# Nanobody interface edits against a bacterial VRR-NUC domain protein

Target, a bacterial VRR-NUC domain-containing protein: MPRNMPPTDGYPSEHLEQVQLVAMVEAAYPREAAMLFAIPNGGDRNVLVAVKLKKEGVRRGVPDMFLALPRGGWHGLFIEMKRRRGGVVSREQKEYIAALNAAGYRACVCRGCDEAFEAIRNYLK

Starting binder, a nanobody (VHH) of 122 residues: QVQLVESGGGSVQPGESLRLSCQASGRISSIFPMAWYRQAPGKQRELVARIFGNGGTAYGDSAWGRFTISRDNTRNTVYLQMTSLNVEDTAVYYCNGEDINVVEVSDPNSYWGRGTQVTVSS

Structure prediction before any mutation:
Amino acid sequence: MPRNMPPTDGYPSEHLEQVQLVAMVEAAYPREAAMLFAIPNGGDRNVLVAVKLKKEGVRRGVPDMFLALPRGGWHGLFIEMKRRRGGVVSREQKEYIAALNAAGYRACVCRGCDEAFEAIRNYLK
Amino acid sequence: QVQLVESGGGSVQPGESLRLSCQASGRISSIFPMAWYRQAPGKQRELVARIFGNGGTAYGDSAWGRFTISRDNTRNTVYLQMTSLNVEDTAVYYCNGEDINVVEVSDPNSYWGRGTQVTVSS
């Protein structure tokens, strides 16, 4: 498993939660898991890398993951992953999520892999 | 805070039409999408039609081609025009709306009406 900075409050990092989610979906929904993928949306990078990614279409507020399967009239499911505690949802993230739901994509914030896995399970029903 | 009230249900014969209405009231400025679901006795609730904030629509398999969802934003009302009704359309029809500003999956964002009965029989 990739290394990450330990959280100061004892809860897993957002990275670890996302890694666990991917593993859970691969185990429970192996066919559907091929359509679940991460979206690069910034991070701490030097200026040259940040400029390159922005020119390539990386956008602030875009959720971390997308499940590219239509269900129940929705065109797909976006998930913004947060730690179980302490994760902040920015104004840009809230606005983007609202816009996605208005445009026919399911989109939500999930705190921890258990919430996110349940959201995926409910979406796929 | 948000109330959804269905009307327009009733008893009709096969082949006839009905129009259902869902009046939304309260803090509704961010209530998108809106949908009609139905539940027949002994069956699970199923999507009939959905209308999104951008005006796009989606239909459940049983409704495709026969039912039309529409929205009148000036009256805060969503309609379901049902045509060519058959016995299998007998169900309670529920209006649903969701608050797009509630982003947390754990927080309630969904509102339901009490339902209106549609009965199709000869």

The site spans a loop, a strand and the neighbouring helices of the target. The binder's CDR2 lies against the loop around target W74 and the helix end at target A102, helped by P33 of CDR1. CDR3 runs along the strand, where binder V103 and V105 make backbone hydrogen bonds with target V109. Binder E98 and E104 form salt bridges with target R106 and R111, respectively.

All structures and binding outcomes here come from prediction, not measurement. Numbering is sequential along each chain and follows no antibody scheme. Edits always refer to the binder, and each variant is compared with its parent, the best design up to that point.

## 1. V103F

V103F is predicted to destabilize the complex with the target. In the parent, this CDR3 valine nestles against target K94, I97 and V109. Phenylalanine keeps the backbone pairing but trades side-chain contact with target V109 for A98, which suggests that the ring is too large to settle between helix and strand. The parent is retained.

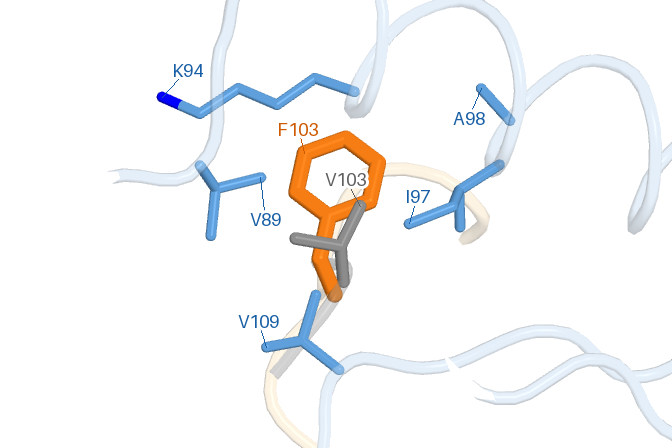
V103F among target V89, K94, I97, A98 and V109, with the old side chain in gray, the new one in orange and target residues in blue. The close-ups each come from a single predicted structure, whose polar contacts are dashed; the text follows the consensus of the predictions, so the two can differ.

## 2. F52L/V105T

The predicted call on F52L/V105T is much worse. Binder F52 in CDR2 rests on target W74 and G104, while binder V105 in CDR3 covers target C108, C110 and E115. The variant cannot be placed reliably on the target, so there are no new contacts to explain the loss or assign it to either edit. Both are dropped.

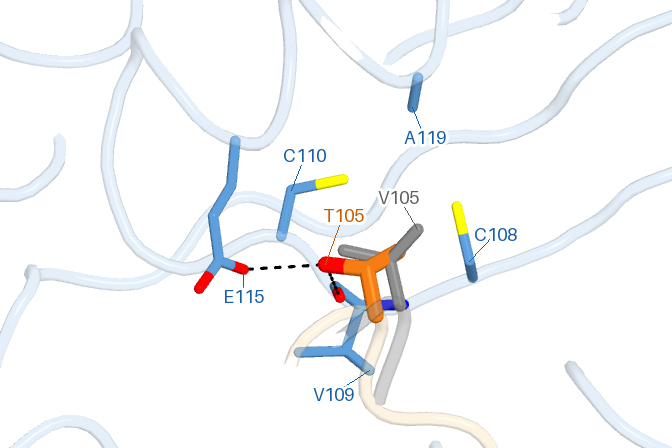
V105T with target C108, V109, C110, E115 and A119.

## 3. V105S

Following V105S, the modelled complex is about equally stable. Serine gives up packing against target C110 and E115 but stays on C108 and preserves the backbone pairing. Its hydroxyl hydrogen-bonds to target E115 and the V109 backbone, perhaps making up for the lost nonpolar surface. The parent keeps valine.

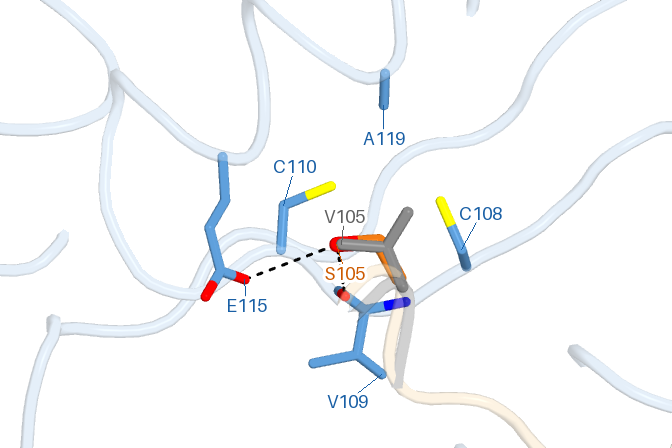
V105S beside target C108, V109, C110 and E115.

## 4. F52Y

The predicted effect of F52Y on binding is positive. The CDR2 phenylalanine lies against target W74 and G104. Tyrosine still meets target G104, exchanges W74 for H75 and A103, and hydrogen-bonds to the G73 backbone. A loop often leaves backbone groups available, and the added hydroxyl probably uses this to anchor the ring. This variant becomes the parent.

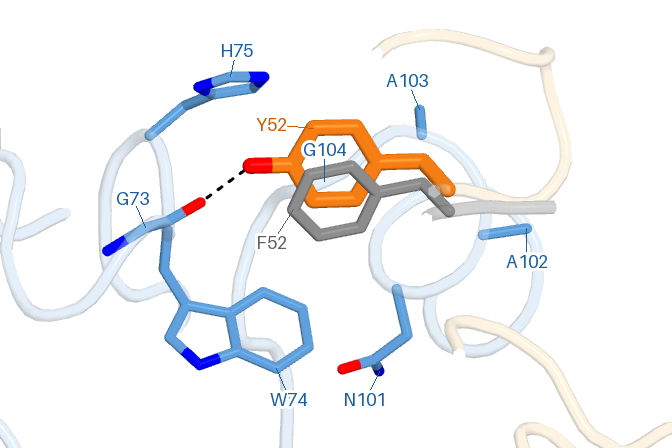
F52Y with target G73, W74, H75, A103 and G104.

## 5. I100P/N101G

The modelled interface after I100P/N101G is more stable. In CDR3, binder I100 contacts target A98, N101 and A102. Proline lets go of target A98, keeps the others and gains a hydrogen bond from its backbone to target N101. Binder position 101 only grazes target A98 before and after, while binder P33 now reaches target A102.

Proline restricts the backbone and glycine permits unusual turns, so together they may shape the loop to fit the helix. Neither is tested alone, and both are carried forward.

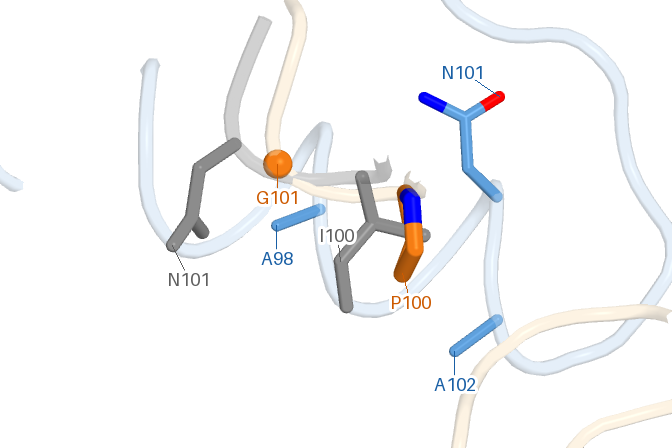
I100P/N101G next to target A98, N101 and A102.

## 6. V103W/V105M

V103W/V105M is predicted to destabilize the complex greatly. Tryptophan at binder position 103 loses target I97 and picks up V89. Methionine at 105 loses packing on target V109 but extends to E118 and A119, and binder P100 gains target A98. The backbone pairing survives. Bulk at 103 is the likelier problem, given V103F, although this pair does not separate the edits. The parent stands.

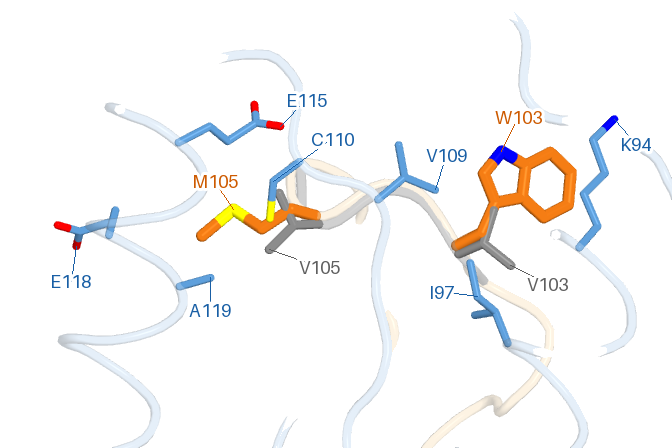
V103W/V105M with target K94, I97, V109, E115, E118 and A119.

## 7. V105Y

For V105Y, the computed call is better. Like valine, tyrosine contacts target C108, C110 and E115 and pairs with the V109 backbone. It no longer packs against target V109, but stretches along the helix to E118 and A119 and hydrogen-bonds to N122. This patch appears to suit a broad ring with a polar tip. The edit joins the parent.

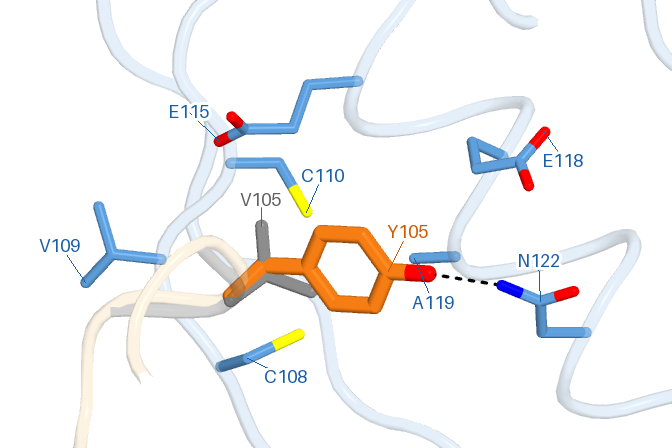
V105Y with target C108, C110, E115, E118, A119 and N122.

## 8. R50Q/N54G

Following R50Q/N54G, the complex is predicted to be less stable. Binder R50 in CDR2 lies on target W74 and hydrogen-bonds to the target G72 backbone. The shorter glutamine keeps the packing but loses the bond. Binder position 54 is marginal to the interface with either residue, so the missing bond is a plausible cause, though glycine could also loosen CDR2. Neither edit is kept.

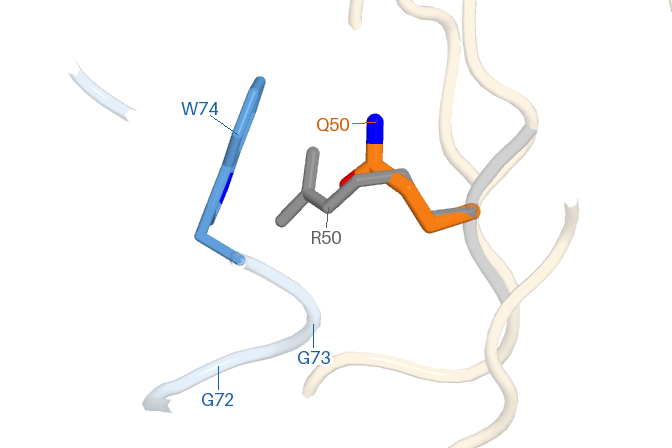
R50Q beside target G72, G73 and W74.

## 9. E98L/P100R

The computed effect of E98L/P100R on binding is strongly negative. In CDR3, leucine contacts target W74, N101 and R106 but cannot replace the glutamate's salt bridge to R106. Arginine loses the proline's backbone hydrogen bond to target N101 and only brushes the helix, and binder P33 parts from target A102. Both charge pairing and loop shape may suffer. The parent is unchanged.

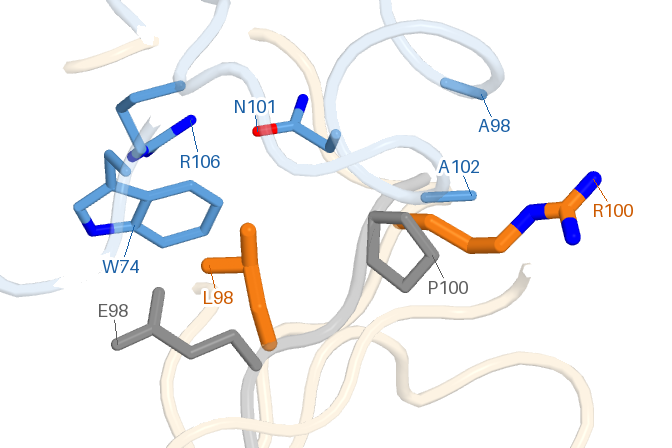
E98L/P100R with target W74, A98, N101, A102 and R106.

## 10. I31L

The modelled interface after I31L is about as stable as before. This CDR1 position makes only glancing contact with target A102, whether it holds isoleucine or leucine. Moving a methyl branch at the rim of the site probably changes little that the target encounters. The parent keeps isoleucine.

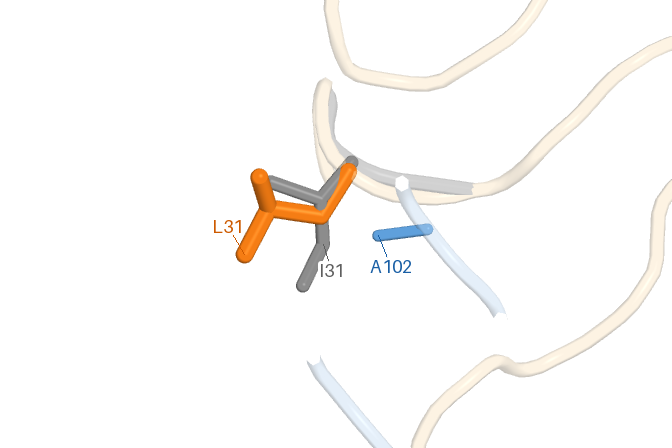
I31L near target A102.

## 11. V103Q/E104I

V103Q/E104I sharply destabilizes the predicted complex. Glutamine keeps the backbone pairing and hydrogen-bonds to target R106, but gives up the valine's packing against target K94, I97 and V109. Isoleucine removes the salt bridge to target R111 and scarcely meets V109.

Farther away, binder P33 and P100 leave target A102 and the latter loses its bond to target N101, while binder N54 gains a backbone bond to target A102. The new polar contacts seem a poor exchange, and both edits are discarded.

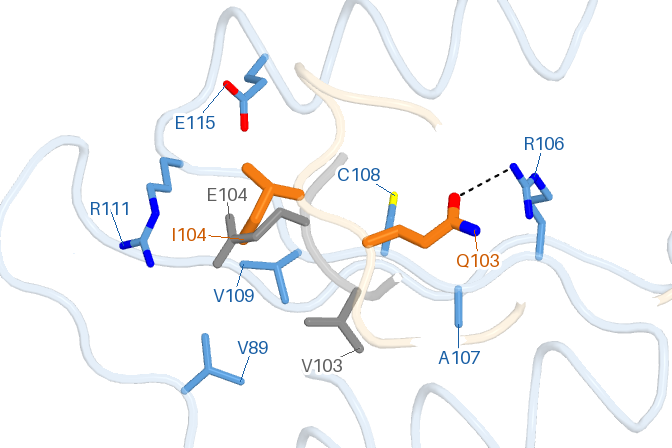
V103Q/E104I with target V89, R106, V109 and R111.

## 12. G53I/N109E

The predicted call on G53I/N109E is far worse. Binder G53 in CDR2 makes a backbone hydrogen bond with target A102, which isoleucine replaces with simple packing. Binder P33 and P100 also lose target A102, and the bond from P100 to target N101 disappears. In CDR3, binder N109 skims target R106, whereas glutamate finds no lasting partner.

A branched side chain at 53 may push the helix end away, but a contribution from N109E cannot be excluded. The parent stays.

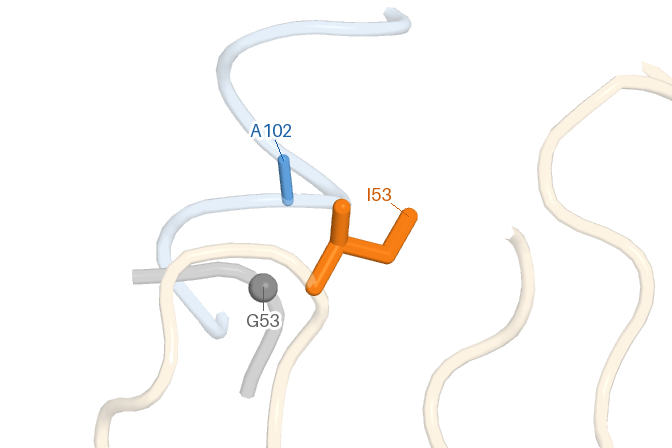
G53I beside target A102.

## 13. E98Y/P100R

Following E98Y/P100R, the modelled complex is much less stable. Tyrosine lies against target W74 and R106 without the salt bridge. Arginine touches target A102 but loses the proline's contacts with target N101, and binder P33 again leaves target A102. Because variant 9 also contains P100R, the cost of removing binder E98 alone remains unknown. Neither edit is carried forward.

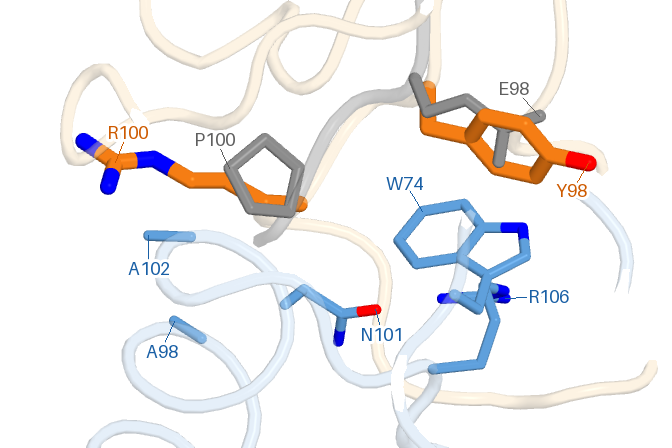
E98Y/P100R with target W74, A98, N101, A102 and R106.

## 14. S106R

The expected effect of S106R on binding is roughly neutral. The CDR3 serine makes only slight contact with target E115. Arginine brings a positive charge close to target R111, yet no clear penalty follows, possibly because a flexible side chain at the edge is screened by solvent. The parent keeps serine.

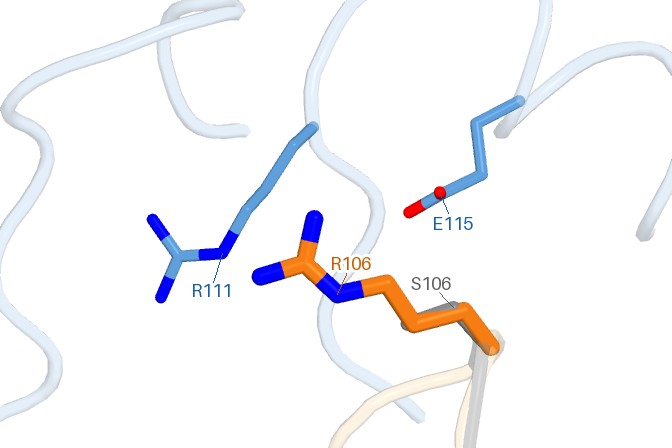
S106R near target R111 and E115.

## 15. Y105Q

The interface after Y105Q is predicted to be less stable. Glutamine retains target C108, C110 and A119 and the backbone pairing with V109. It loses the tyrosine's packing on target E115 and E118 and the hydrogen bond to N122. A flexible amide apparently lacks the ring's breadth and reach along this helix, and tyrosine stays.

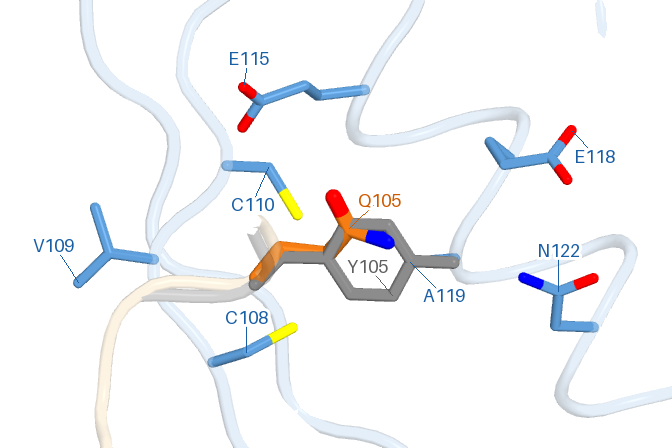
Y105Q with target C108, C110, E115, E118, A119 and N122.

## 16. R50T

R50T destabilizes the computed complex. Threonine has no persistent contact with the target, so the arginine's bond to the target G72 backbone and its packing on W74 both vanish. Binder L47 in the framework also loses target G72, although binder P100 gains target A98. This single edit supports the inference from variant 8 that arginine's reach matters. The parent is retained.

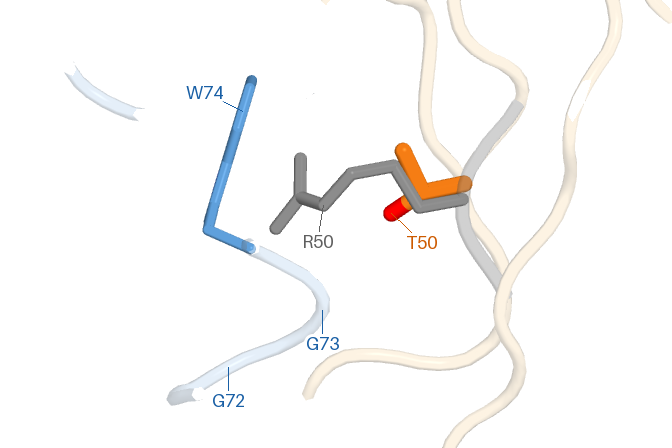
R50T beside target G72, G73 and W74.

## 17. P33Q/V103I

For P33Q/V103I, the computed call is much worse. In CDR1, glutamine stays on target W74 but swaps contact with A102 for a hydrogen bond to the target N101 backbone. Binder P100 loses its own bond to that residue, while binder N54 gains a backbone bond to target A102. Isoleucine at 103 reproduces the valine's contacts. The rearrangement points toward P33Q, though the extra bulk at 103 may also cost something. Both are dropped.

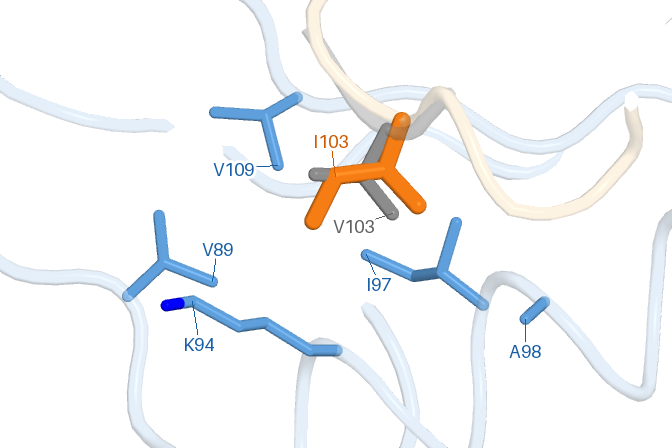
V103I among target V89, K94, I97, A98 and V109.

## 18. Y52F

Following Y52F, the complex is expected to be less stable. Phenylalanine keeps target H75, A103 and G104 and regains W74, but loses both the packing and the hydrogen bond at target G73. The reversal agrees with variant 4 and suggests that the hydroxyl remains useful after the CDR3 edits. Tyrosine is kept.

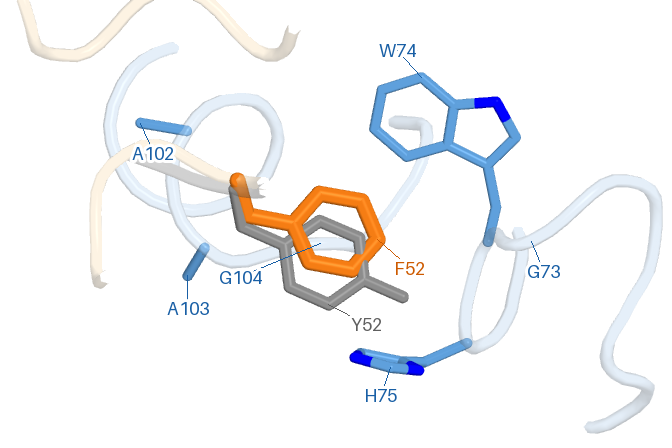
Y52F with target G73, W74, H75, A103 and G104.

## The resulting design

The best design is variant 7, which carries F52Y/I100P/N101G/V105Y. It is predicted to bind far better than the starting nanobody, and its interface is modelled with confidence.

Final sequence: QVQLVESGGGSVQPGESLRLSCQASGRISSIFPMAWYRQAPGKQRELVARIYGNGGTAYGDSAWGRFTISRDNTRNTVYLQMTSLNVEDTAVYYCNGEDPGVVEYSDPNSYWGRGTQVTVSS

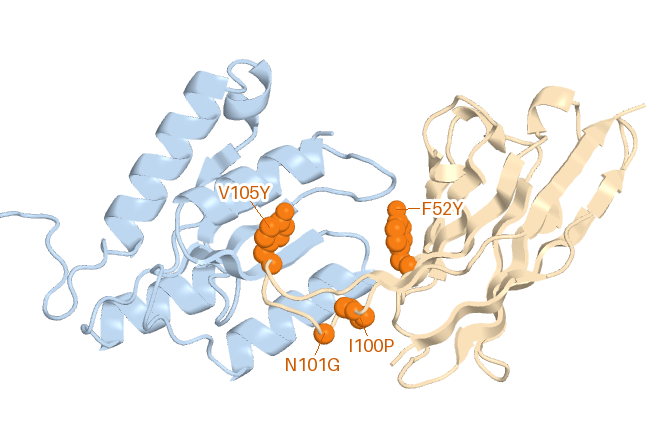
The whole final complex, with the target in pale blue, the binder in pale orange and the side chains that differ from the start as orange spheres.

## What this target wants from a binder

The predictions favor tyrosine where a ring can pack and its hydroxyl can reach a partner: binder Y52 at the target G73 backbone, and binder Y105 along the helix to target N122. They also favor a long hydrogen-bond donor, binder R50, lying over target W74 and reaching G72.

Along the strand, the preferred CDR3 pairs its backbone with target V109 and places a compact nonpolar valine at position 103. Acidic binder residues at 98 and 104 face target R106 and R111. Around target A102, the models prefer binder P33, G53 and the P100–G101 pair. Support for these acids, prolines and glycines comes only from combined edits.

The predictions argue against aromatic bulk at binder position 103, shorter residues at 50, and larger side chains that disturb the fit around target A102. Extra packing does not rescue the variants that lose a salt bridge or a backbone hydrogen bond, and the edits tried at the binder's rim, positions 31 and 106, bring no predicted gain.